A minibinder for the Meiothermus regulator HpaR

The surface this binder covers is mostly helical, running from a patch of leucine and methionine bordered by charged side chains to a more polar area of threonine, glutamine and serine. It belongs to HpaR, the homoprotocatechuate degradation operon regulator of Meiothermus.

Target sequence: MTTLPPDAARLLRDLTHSLPMALLRTREAVVQRFRKVLSRHRLTEQQWRVMRALDGKEGLEISLLAEQCRILLPSMSGILRRMEQRGLVQRRANQADGRSVCVALTPAAQALVERIKPEVVAVYAEIEQLLGKEKLELLYALLEELEQGLSQGGS

Starting binder, 68 residues: SSEEIEEARFLLRYLGRQMRDAIDDGDVAGFRAAKAEASEVLRAASTRFSPETVRSLVREFLRILLSQ

All structures and binding outcomes here are computed predictions, with no experimental measurement behind them. Each mutant is built from and compared with the baseline, the best design so far. Residues belong to the binder unless marked as the target's.

1. Q: What does E6G+Y14K do in the first helix? A: Predicted binding is greatly reduced, and the model cannot place the binder reliably. In the baseline, Y14 rests against target L24 and E28, while E6 only grazes target R25. Lysine lacks the ring's broad face, and glycine can loosen a helix, so either change could contribute.

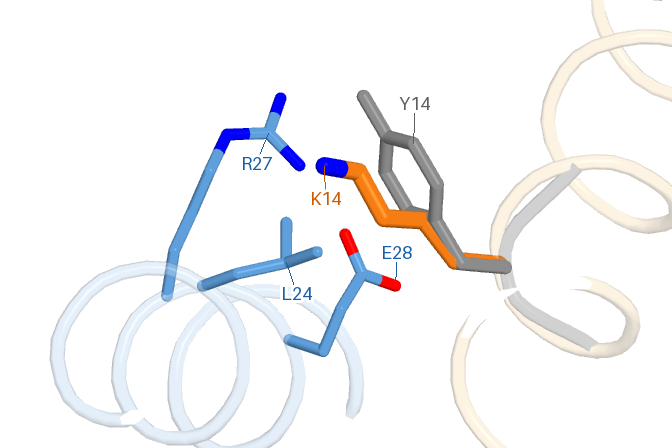
Y14K overlaid on the baseline pose near target L24, R27 and E28, with the old side chain gray, the new one orange and target residues blue. In every panel, a dashed line is a polar contact in that particular model; a bond that most other predictions lack is treated as absent in the text.

2. Q: How does A29P+A44V fare in the second helix? A: Predicted affinity rises, and this mutant becomes the baseline. P29 lies against target P74, as alanine did, and neither residue at position 44 makes a lasting contact. Proline may steady the start of the helix, but the contacts do not explain the gain.

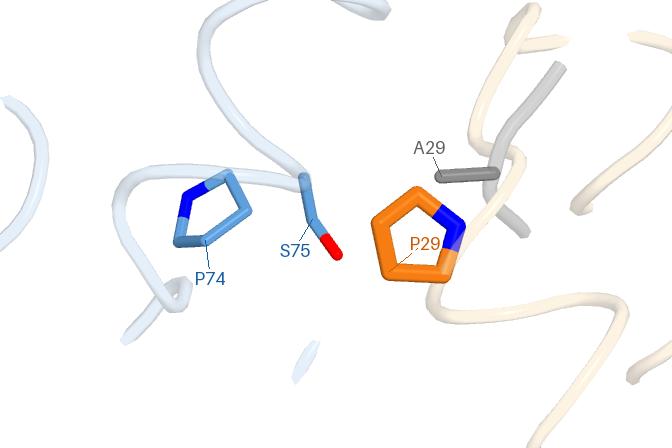
A29P beside target P74 and S75.

3. Q: What about S1D+E3R+E4A at the amino terminus? A: Predicted binding is essentially unchanged, so the baseline stays. R3 gains a hydrogen bond to target H17, A4 brushes target L12 and L15, and position 1 remains free. Packing grows elsewhere, but R43 approaches the like-charged target R13, which may offset these additions.

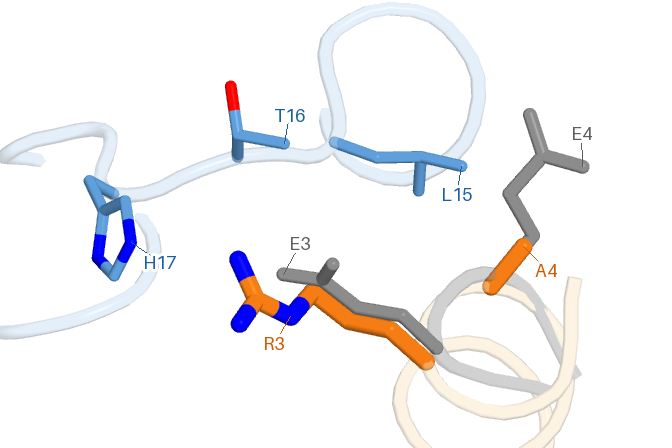
E3R+E4A with target L15, T16 and H17.

4. Q: What follows from L11Y+Y14R+R48Y? A: The mutant is predicted to bind far worse, with no dependable pose. Baseline L11 touches target M21, Y14 covers target L24 and E28, and R48 has no steady partner. Losing the ring at 14 is again a suspect, though a bulky tyrosine at 11 could also crowd the interface.

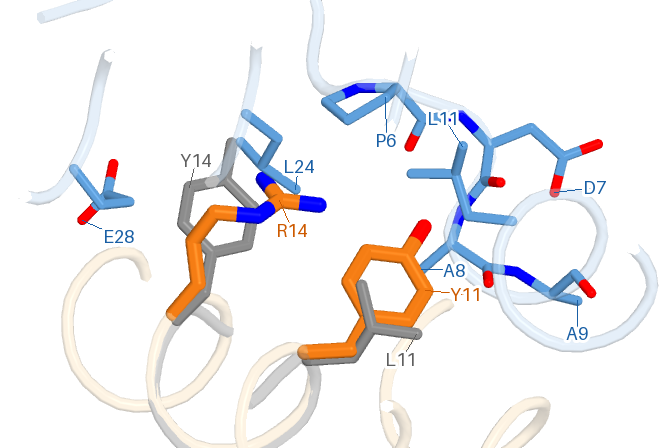
Y14R+L11Y on the baseline pose, with target P6, D7, A8, A9, L11, L24 and E28.

5. Q: Where does E4Y+L11F+P29V lead? A: The modelled interaction gets weaker. F11 meets target A8 and L24 in place of M21, and V29 only skims target P74 and S75, where proline sat against P74. The new Y4 adds just a light touch on target L12 and L15. A poorer fit at 11 or 29 is plausible, although both stay hydrophobic.

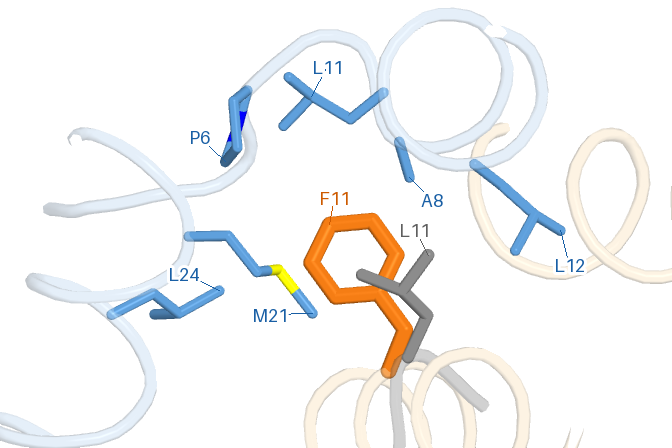
L11F among target P6, A8, L11, L12, M21 and L24.

6. Q: What is the effect of E7D+D25S+A45G? A: Predicted affinity falls sharply, and no convincing complex forms. Baseline D25 hydrogen-bonds to target T44 and fits against target I79, a reach that serine may lack. The mutant also shortens E7, which lay on target M21, and puts glycine into the second helix, so the cause is not isolated.

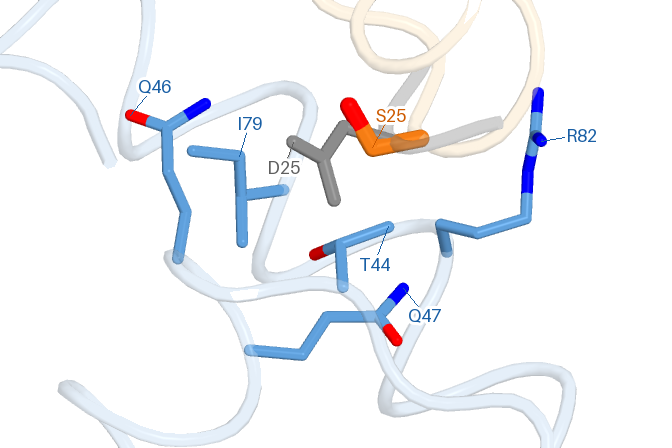
D25S on the baseline pose, with target T44, Q46, Q47, I79 and R82.

7. Q: And E6S+E7D? A: Predicted binding holds about level, and neither change is kept here. D7 retains contact with target M21, adds target L15 and forms a salt bridge with target R25, which position 6 still grazes. Meanwhile R17 loses its bridge to target E28, perhaps an even trade. E7D thus looks an unlikely sole cause of the previous loss.

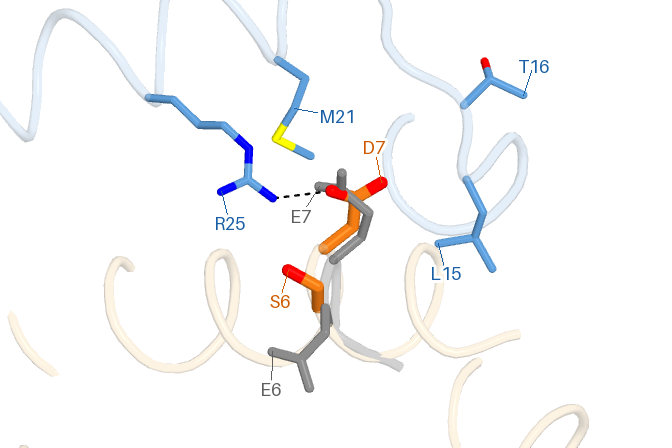
E7D+E6S near target L15, T16, M21 and R25.

8. Q: How does the model respond to A8M+I23V+E40R? A: It finds this mutant less likely to bind. Position 23 keeps its hydrogen bond to target R82, which uses the binder's backbone. M8 and R40 gain only glancing contacts with target L15 and L11, respectively, while binder L11 leaves target M21. That loss, shared with mutant 5, may matter more.

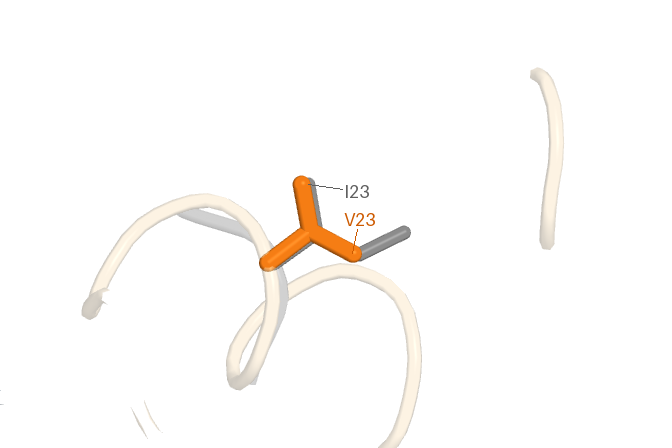
I23V, with no target residue near enough to draw.

9. Q: What happens with F10L+D25Q? A: Predicted binding is severely reduced, leaving no trustworthy pose. Baseline F10 spreads across target M21, L24, R25 and E28, and D25 sits against target T44 and I79. Leucine offers less surface, and glutamine is longer than aspartate and uncharged, so two separate parts of the interface may suffer together.

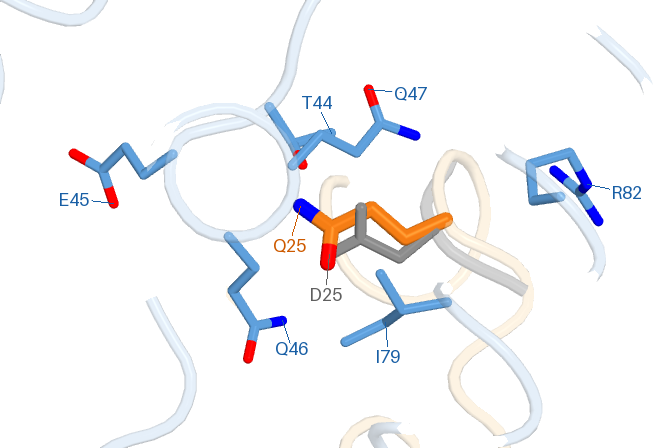
D25Q on the baseline pose, with target T44, E45, Q46, Q47, I79 and R82.

10. Q: What comes of A8I+Q18K? A: The modelled interaction gets much weaker, and the binder's placement becomes uncertain. Neither original residue holds a steady target contact, so the contacts offer no explanation. Isoleucine suits a helix less well than alanine, and lysine adds positive charge next to R17, but these are guesses at the cause.

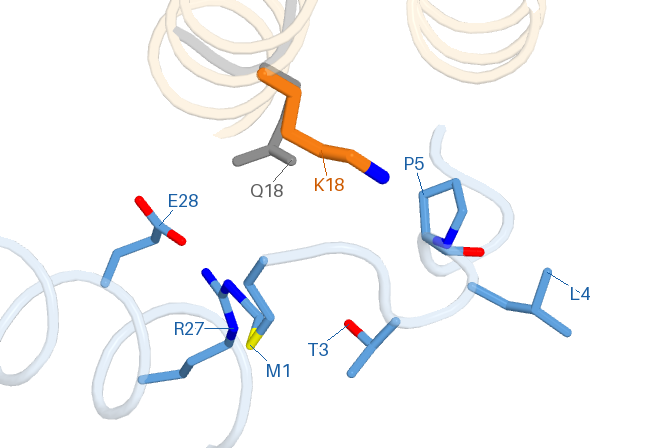
Q18K on the baseline pose, with target M1, T3, L4, P5, R27 and E28.

11. Q: How does E6S+V28K+G30S compare? A: It is predicted to bind better, and all three changes enter the baseline. S6 and S30 brush target R25 and S75, respectively, as their predecessors did, and position 28 still has no steady partner. D25 gains a backbone-to-backbone hydrogen bond with target I79. Replacing glycine may firm up the nearby turn, though no single change can take the credit.

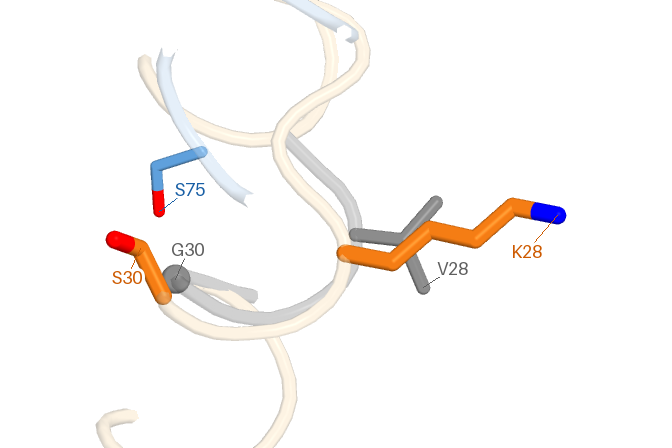
G30S+V28K near target S75.

12. Q: What does E4A+D24N+L42M bring? A: Predicted affinity hardly moves, and the baseline stands. N24 preserves the backbone hydrogen bond to target R82, suggesting that the negative charge here is dispensable. A4 gives up a faint contact with target L12, position 42 stays unengaged, and R20 nears the like-charged target R35.

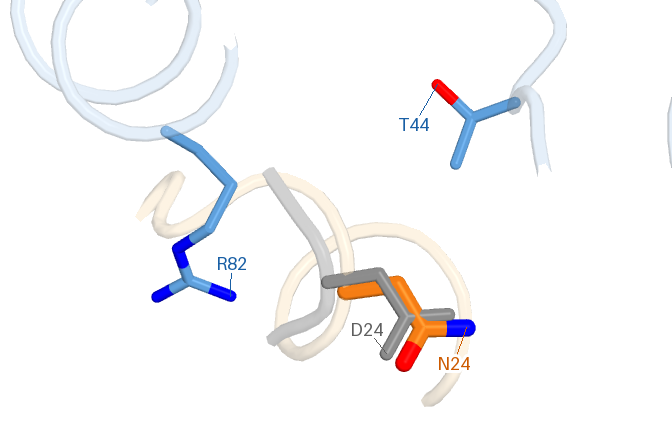
D24N beside target T44 and R82.

13. Q: What about L11I+D24F? A: The modelled interaction is about as strong as before, so the baseline is retained. I11 meets target M21 just as leucine did. F24 keeps the backbone bond to target R82 and adds packing against target R42, T44 and Q47. These polar partners may reward a ring poorly, and R20 again approaches target R35.

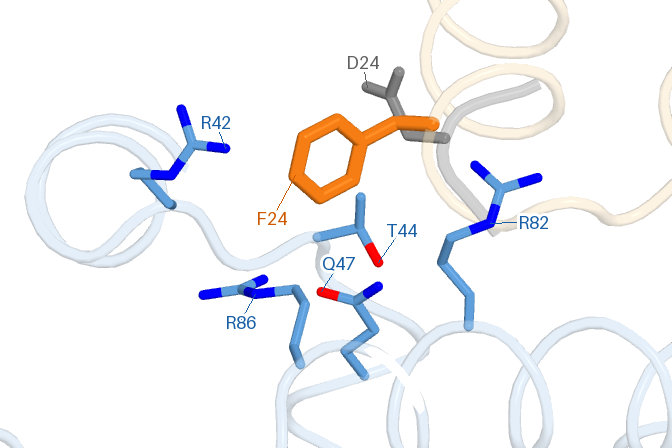
D24F with target R42, T44, Q47, R82 and R86.

14. Q: What results from E3R+E7D? A: Predicted binding is improved, and both changes are carried forward. Position 7 trades contact with target L15 for packing on target M21 and a salt bridge to target R25, while position 3 lets go of target T16. Binder A8 and L11 now reach target L12, and L11 also meets target A8. The bridge and closer packing may explain the gain. Both changes appeared separately in neutral mutants, so context seems to matter.

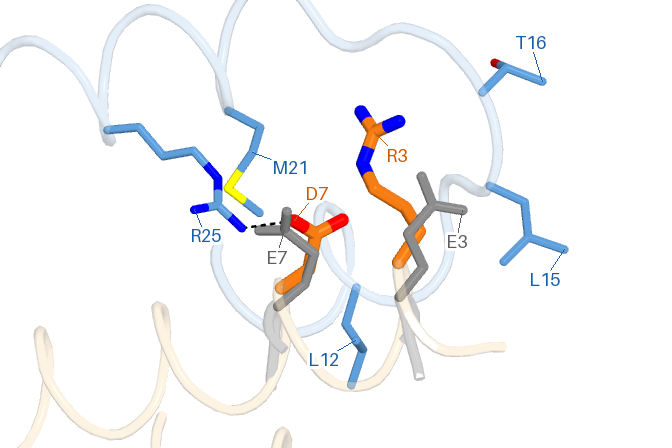
E7D+E3R with target L12, L15, T16, M21 and R25.

15. Q: How does F10T+V44T turn out? A: Predicted affinity falls, and the pose shifts. T10 still touches target M21, L24 and R25, even hydrogen-bonding to the last, but misses target E28. T44 loses the contacts that valine has by now made with target L12 and R13, and binder A8 and L11 also lose packing. Threonine may be too small at 10, too polar at 44, or both.

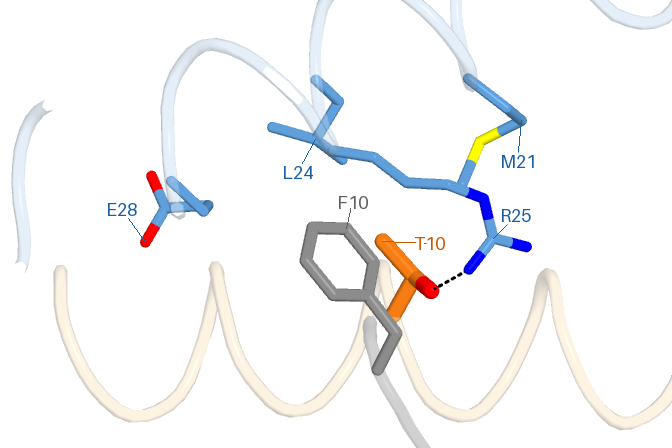
F10T facing target M21, L24, R25 and E28.

16. Q: What does R3K+F10L+V41F do? A: By the model, it is far less likely to bind. L10 keeps target L24, R25 and E28 but loses target M21. K3 brings positive charge near target R25, and F41 contacts target A8 and L12 where valine met A8 and A9. Every mutant lacking F10 fares worse, which suggests the ring matters, though it is never replaced alone.

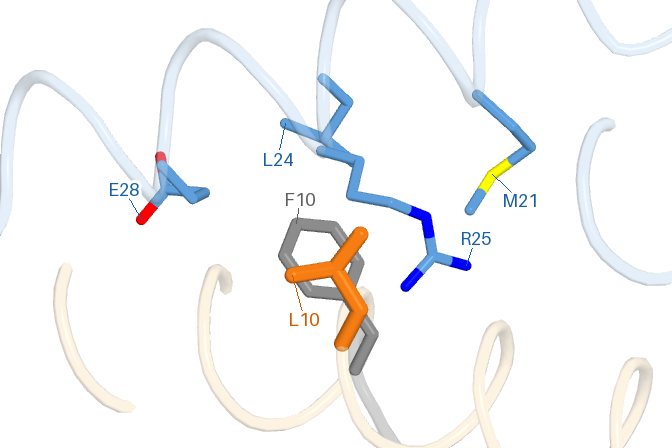
F10L facing target M21, L24, R25 and E28.

The best design overall is mutant 14, carrying E3R+E6S+E7D+V28K+A29P+G30S+A44V. It is predicted to bind far better than the start, with a confidently modelled interface.

Final sequence: SSREISDARFLLRYLGRQMRDAIDDGDKPSFRAAKAEASEVLRVASTRFSPETVRSLVREFLRILLSQ

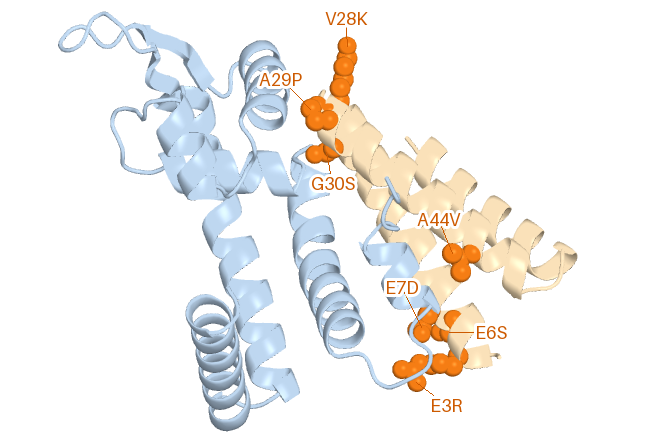
The final complex, with the target pale blue, the binder pale orange and side chains that differ from the start as orange spheres.

On the first helix, the predictions favor aromatic rings at 10 and 14 over the target surface around L24 and E28. Position 11 suits a medium aliphatic side chain touching target M21, and aspartate at 7 can pair with target R25. At the helix's far end, they favor keeping D25, which hydrogen-bonds to target T44, Q47 and I79. Positions 23 and 24 hold target R82 through their backbones, and 24 accepts varied side chains.

Beyond that, the favored design places P29 on target P74 and the small polar D27 and S30 by target S75. Compact valines at 41 and 44 cover target A8, A9, L12 and R13, while E40 bridges to target R13.

The predictions argue against removing either ring, replacing D25, or adding bulk at 8, 11 or 41, although each warning rests on mutants with several changes. Extra contacts at the edges do not by themselves ensure higher predicted affinity.